Interviewer: What surface does the binder cover on this target, a plastocyanin-like domain-containing protein?

Designer: A patch of strands and adjoining loops, where hydrophobic side chains lie among serines and threonines. Every structure and change in binding here is a prediction, not a measurement.

Interviewer: The target sequence is: MSMRAFSPSNSTKNIVVSAASQRVNVVNRNSPVTVRIVNNGIATVWLNFGDATVTASLSTSLPIGPGVHEVLTLSPGQDGNLYIAAIAAAATGTIYFTPGEGL

The starting binder, a nanobody numbered sequentially along its chain, is: QVQLQESGGGLVQAGGSLRLSCAASGTIHSLNTMGWYRQAPGKEREFVATITSGGSTNYADSVKGRFTISRDNAKNTVYLQMNSLKPEDTAVYYCAVFDFLKPGGTYWGQGTQVTVSS

The predicted pose of the binder on its target:
């Protein structure tokens, strides 16, 4: 079975990032999902991944620098929902999440 | 389980340099991000620098131009070259690994003390 190139599978979700942690349901899927992440803001955004209760923290979460494009493979929760939470030190631009398959 | 071992901390005069190392052992996904956080007494832990497995770096503004993060993927080891050290860099420096295919896939080292005297 050959590997496929990245194929977007669902619409792009976003968070307008602030100093309060916010989350969005990115996709429902029963297996690991590849997500393209684009930080279109001017400041670092910290991300965390999980279920509907996930929060992001400046002290523990994954930083994504301004203008950075990254592709990550993430595991959804038991119900198949994948939430991504985002926070920044102060209000900044928008971070985008495009679920797909491949790589 | 993933274990992180930091080294390279110590006492240094202002303007000096130190190089921190952190080796990860155990099973981690090859697509991971490694990095450094620090915590000064009475303050919250703060981001210092990260580096992806592909080599992309991100730095806190307070250390840009003075600190350089690098990694050796074959050894699962991350380094922090700290130049032009200032007393405000005094903190416990923690190594972190972010492995996204495991629940709770953030791992921390025990920390190494860096003290910069004036």
């Amino acid at each position: 079975m050959s590997m496929r190139a990245f194929s977007p599978s669902n619409s792009t979700k976003n968070i307008v990032v602030s100093a309060a942690s916010q989350r969005v349901n990115v996709v429902n899927r029963n297996s690991p999902v590849t997500v393209r992440i684009v930080n279109n803001g001017i400041a670092t955004v910290w991300l965390n991944f999980g279920d509907a209760t996930v929060t992001a923290s400046l002290s523990t979460s994954l930083p994504i620098g301004p203008g950075v494009h990254e592709v990550l493979t993430l595991s959804p929760g038991q119900d198949g929902n994948l939430y991504i939470a985002a926070i920044a030190a102060a209000a900044t631009g928008t971070i985008y999440f495009t679920p797909g398959e491949g790589l | 389980q993933v274990q992180l071992q930091e080294s390279g901390g110590g006492l240094v005069q202002a303007g000096g340099s130190l190089r921190l190392s952190c080796a990860a052992s155990g099973t981690i996904h090859s697509l991971n991000t490694m990095g450094w956080y620090r915590q000064a007494p009475g303050k919250e832990r703060e981001f210092v620098a990260t580096i992806t497995s592909g080599g992309s770096t991100n730095y806190a503004d307070s250390v840009k131009g003075r600190f350089t993060i690098s990694r050796d993927n074959a050894k699962n080891t991350v380094y922090l070259q700290m130049n032009s050290l200032k007393p405000e860099d005094t903190a416990v420096y923690y190594c972190a690994v972010f492995d996204f295919l495991k629940p709770g896939g953030t791992y921390w080292g025990q920390g190494t003390q860096v003290t910069v005297s004036s």

How do they meet?

Designer: In the binder's CDR3, Phe98 rests on the target's Ser61 and Leu62, Phe100 on Phe49, Leu62 and Leu74, and Leu101 on Thr73. Thr33 in CDR1 meets target Leu62, and Thr50 in CDR2 meets Pro63. Framework residues Tyr37, Phe47 and Trp108 also contribute. This is our first baseline, the design each candidate must beat.

Interviewer: With the swap F100L, would the binder hold on more firmly?

Designer: No, less firmly, the prediction says. The candidate has no reliable pose. Leucine is still hydrophobic, but may be too small to span target Phe49, Leu62 and Leu74 as the ring does.

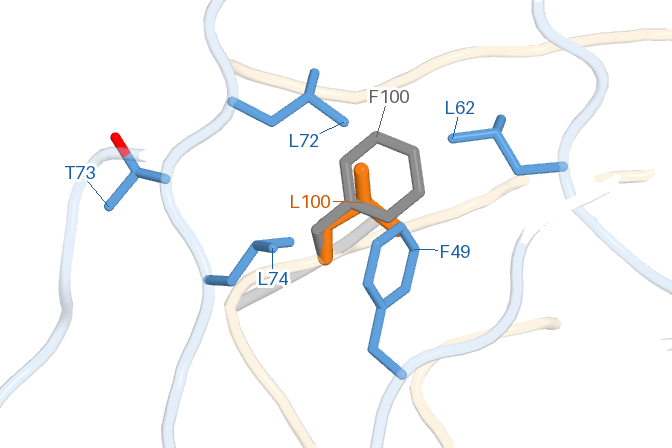
F100L near target Phe49, Leu62 and Leu74, with the old side chain gray, the new one orange and target residues blue. The close-ups each come from a single predicted structure, whose polar contacts are dashed; only those that persist from model to model count as bonds in the text.

Interviewer: Is L31F an upgrade or a downgrade?

Designer: A predicted downgrade. Leu31, in CDR1, has no lasting contact to lose, and the candidate's placement is uncertain, so contacts don't explain it.

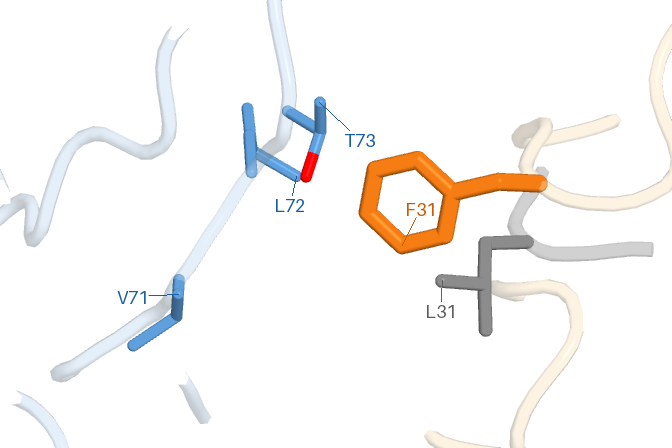
L31F near target Val71, Leu72 and Thr73.

Interviewer: How does L101Y look for binding?

Designer: Poor; modelled binding deteriorates. Leu101 lies against target Thr73, and with tyrosine no dependable pose emerges. Perhaps the longer, polar-tipped ring fits badly there.

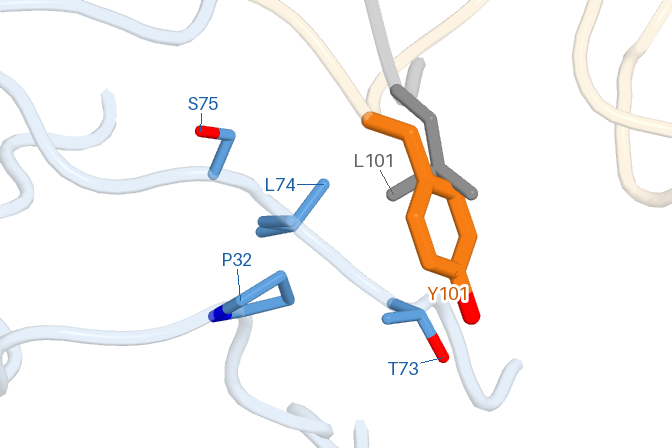
L101Y near target Pro32, Thr73, Leu74 and Ser75.

Interviewer: Would L31F+T52S beat the baseline?

Designer: Most likely, yes, by the prediction, and it becomes the baseline. Position 31 still makes no consistent contact, and CDR2's position 52 only grazes target Glu70 either way. Binder Leu101 gains contact with target Pro32. Since L31F alone falls short, the serine seems to help in this pairing, perhaps by letting the loops settle differently.

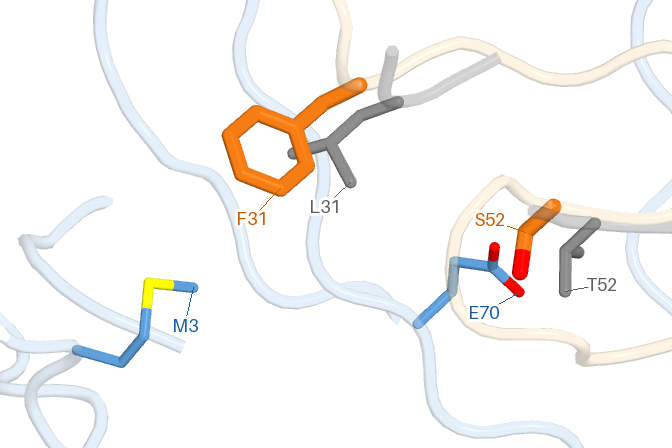
L31F+T52S near target Met3 and Glu70.

Interviewer: Summarise the consequence of F31L+F98Y.

Designer: Reduced binding is expected, with no trustworthy pose. Phe31 has no firm contact, whereas Phe98 lies on target Ser61 and Leu62. An added hydroxyl could be awkward there, but the swaps can't be separated.

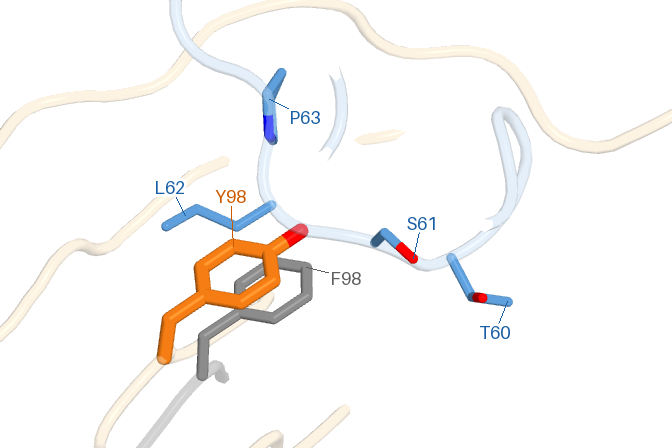
F98Y near target Thr60, Ser61, Leu62 and Pro63.

Interviewer: I only have budget for improvements. Does T50Y qualify?

Designer: It doesn't; predicted binding drops sharply. Compact Thr50 sits against target Pro63, and the tyrosine candidate can't be placed with confidence. I suspect the ring lacks room.

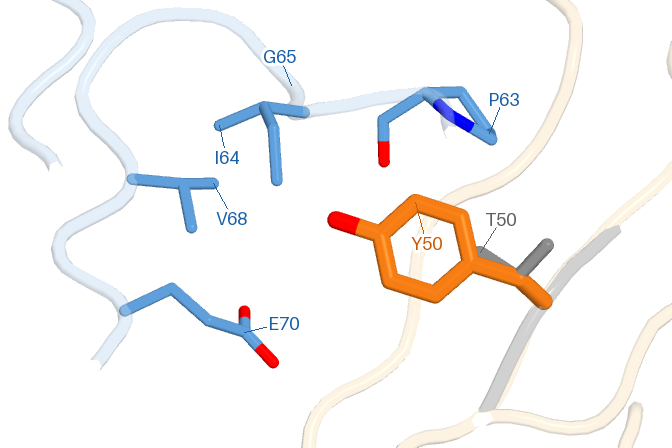
T50Y, laid onto the earlier design's pose, near target Pro63, Ile64 and Gly65.

Interviewer: Would N58L give a firmer hold?

Designer: Yes, far firmer in the model. Asn58, in CDR2, only brushes target Thr44, Pro63, Ile64 and Gly65. Leucine packs against Pro63 and Gly65, and framework Arg45 picks up target Ser59. A proline ring and a glycine offer a fairly nonpolar surface, which probably suits leucine better than an amide. This is the new baseline.

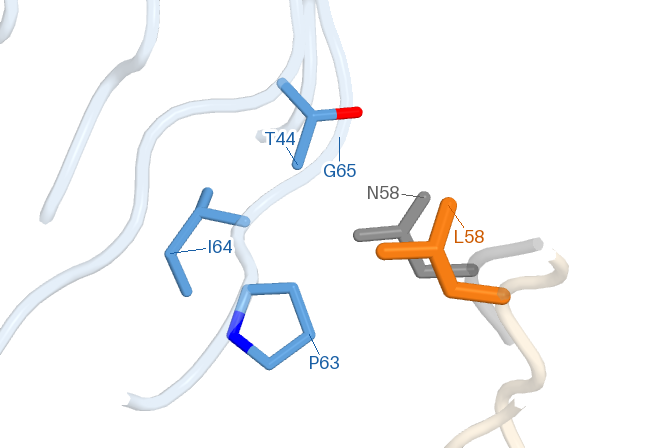
N58L near target Thr44, Pro63, Ile64 and Gly65.

Interviewer: Upgrade or downgrade for F98N?

Designer: A large computed downgrade, leaving no convincing pose. Phe98 covers target Ser61 and Leu62, and a small polar amide is presumably a poor substitute against that leucine.

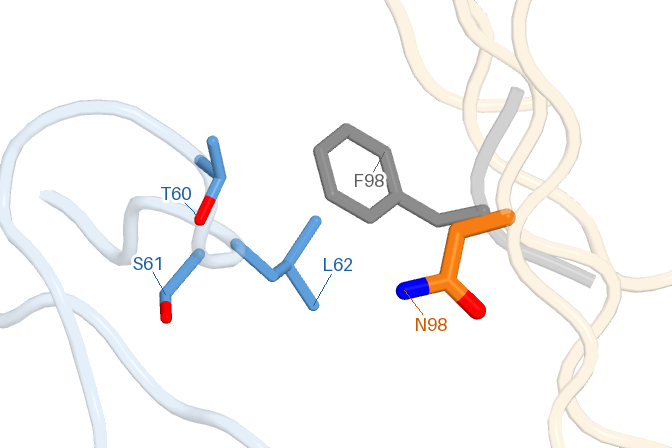
F98N near target Thr60, Ser61 and Leu62.

Interviewer: How does H29S+F31R+K102R look?

Designer: Promising: predicted binding improves, and all three carry forward. The contacts don't show why. Position 29 in CDR1 has no regular contact either way. Phe31, by now resting on target Leu72 and Thr73, gives way to an arginine that just grazes Thr73. In CDR3, Arg102 loses lysine's faint touch on target Ser75. No single swap can take the credit.

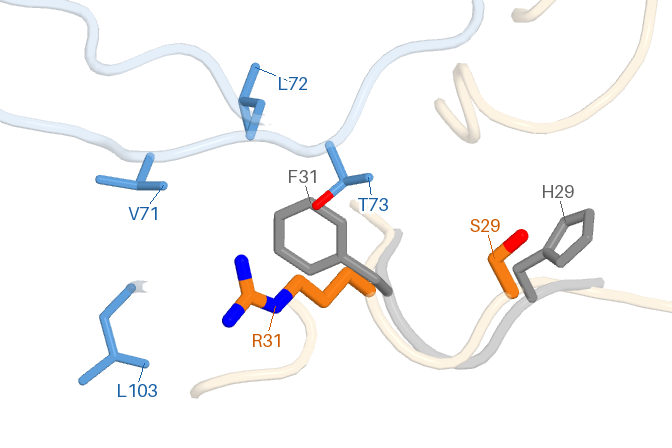
F31R and H29S near target Val71, Leu72 and Thr73.

Interviewer: If built, would F98Y+F100V outdo the baseline?

Designer: Probably not; it's predicted to fall far short. Tyr98 keeps the old packing and adds hydrogen bonds to the backbone of target Thr60 and Ser61. Val100 keeps target Phe49 and Leu74 and gains Leu72, but loses Leu62 and a backbone hydrogen bond with Ser75. Binder Leu101 also leaves target Pro32. Shrinking position 100 may be the cost, though neither swap is isolated. New hydrogen bonds don't guarantee a gain.

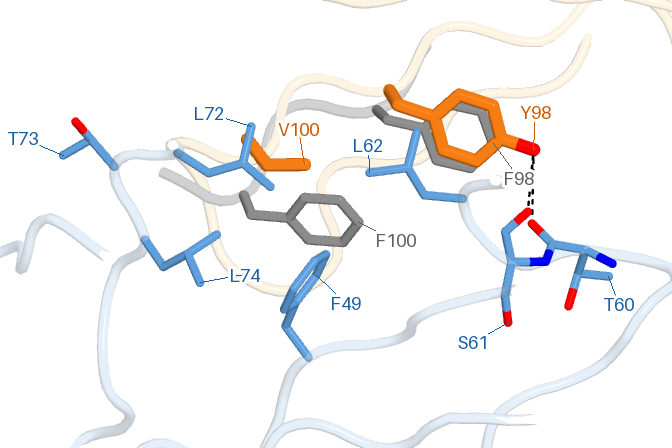
F98Y+F100V near target Phe49, Ser61, Leu62 and Leu74.

Interviewer: Sum up S29H+R31L+R102K.

Designer: Reduced binding, as modelled. These restore the starting residues. His29 and Leu31 make no stable contact, so Arg31's brush with target Thr73 goes, while Lys102 again skims target Ser75. That supports the baseline's trio as a set, though such faint contacts explain little.

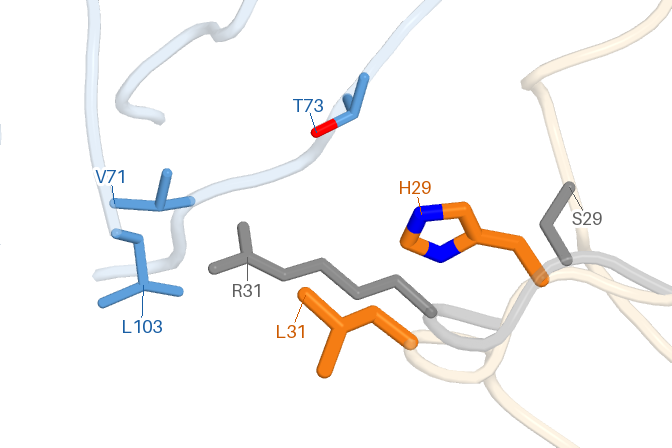
R31L and S29H near target Val71, Thr73 and Leu103.

Interviewer: Does R31E+S52T earn a place in my budget?

Designer: It doesn't; expected binding is about flat, so the baseline stays. Position 31 still grazes target Thr73, and position 52 Glu70. Unless the effects cancel, neither the positive charge nor the serine is essential in this setting.

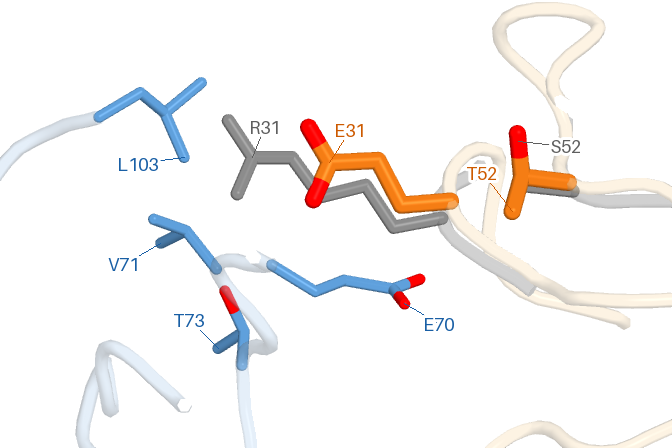
R31E+S52T near target Glu70, Val71 and Thr73.

Interviewer: Would the binder grip more firmly with F100N?

Designer: No, far less firmly, by prediction. Asparagine retains target Phe49, Leu74 and the backbone bond with Ser75, but loses Leu62. It also puts a polar group among hydrophobic ones. Together with the leucine and valine candidates, that suggests this spot needs a large nonpolar side chain.

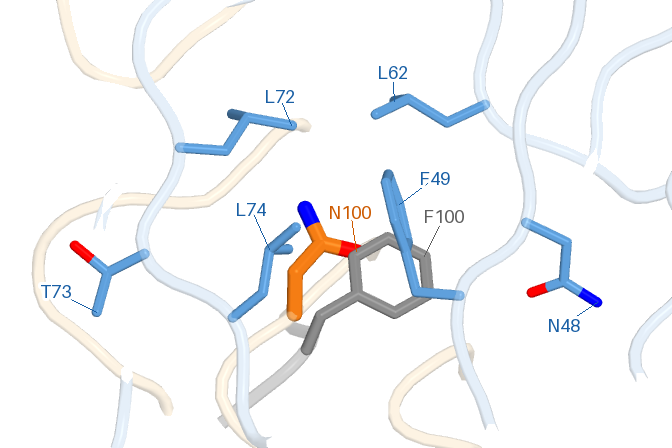
F100N near target Phe49, Leu62 and Leu74.

Interviewer: Is R31D+L58N+G104R a step up or down?

Designer: A big predicted step down, with no reliable pose. Arg31 hardly touches the target and CDR3's Gly104 has no persistent contact, but binder Leu58 covers target Pro63 and Gly65. Its removal is the likeliest cause, given the earlier N58L result, though the other swaps may contribute.

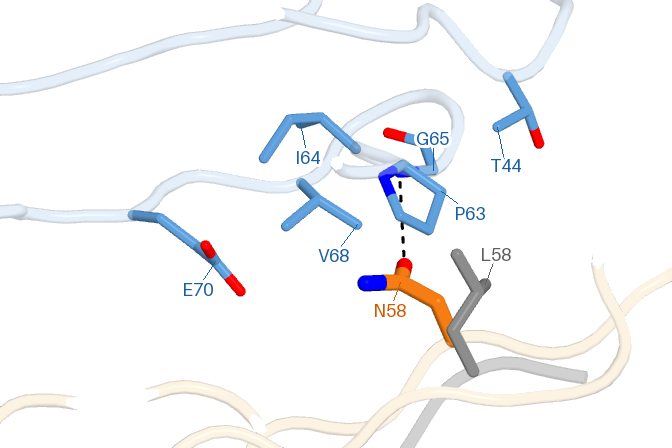
L58N near target Thr44, Pro63, Ile64 and Gly65.

Interviewer: What's the outlook for T106N?

Designer: Poor; computed binding weakens. Thr106, in CDR3, lightly touches target Thr60, and asparagine lightly touches both Thr60 and Asn48. Those glancing contacts don't account for the loss.

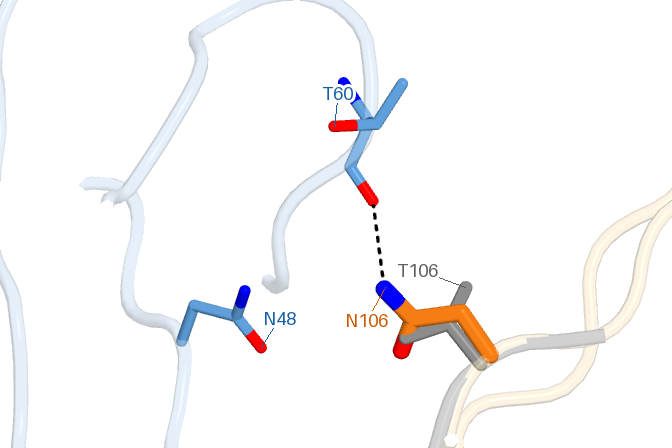
T106N near target Asn48 and Thr60.

Interviewer: Would S52R+F98R+L101I beat the baseline?

Designer: Probably not; the model puts it far behind and finds no dependable pose. Ser52 only skims target Glu70, but Phe98 packs against target Ser61 and Leu62, and Leu101 against Pro32 and Thr73. A charge beside Leu62 is a plausible problem, though all three change together.

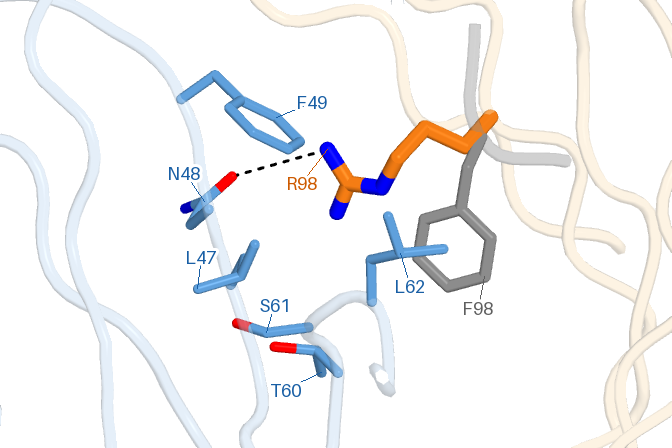
F98R near target Thr60, Ser61 and Leu62.

Interviewer: Which design comes out best overall?

Designer: The one carrying H29S+L31R+T52S+N58L+K102R. It is predicted to bind far better than the start, with a confidently modelled interface.

Its sequence is: QVQLQESGGGLVQAGGSLRLSCAASGTISSRNTMGWYRQAPGKEREFVATISSGGSTLYADSVKGRFTISRDNAKNTVYLQMNSLKPEDTAVYYCAVFDFLRPGGTYWGQGTQVTVSS

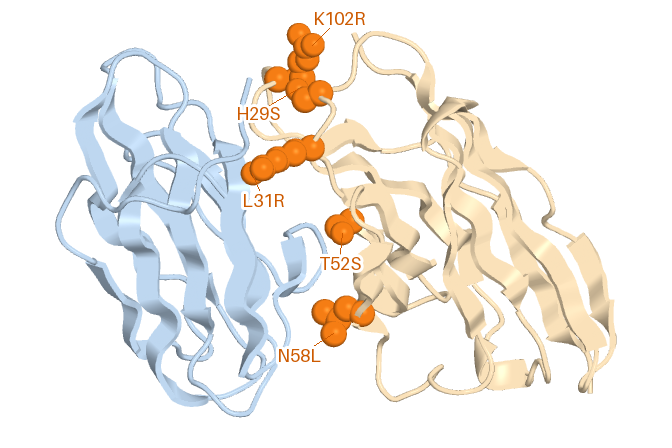
The whole final complex, with the target pale blue, the binder pale orange and side chains that differ from the start as orange spheres.

Interviewer: So what does this target want from a binder?

Designer: The predictions favor nonpolar cover for its hydrophobic patch. That means phenylalanine at binder position 100, spanning target Phe49, Leu62 and Leu74, and at 98, over Ser61 and Leu62. They favor leucine at 58 against target Pro63 and Gly65, leucine at 101 against Pro32 and Thr73, and compact threonine at 50 against Pro63.

Binder Thr33, Tyr37, Phe47 and Trp108 complete the interface, with Tyr37 hydrogen bonding to target Trp46 and the Ser61 backbone, but no candidate tests them. Binder positions 29, 31, 52 and 102 lie at the margins, and their benefits appear only in combinations.

The predictions argue against smaller or polar replacements for either CDR3 phenylalanine, tyrosine at 50 or 101, and asparagine at 58 or 106.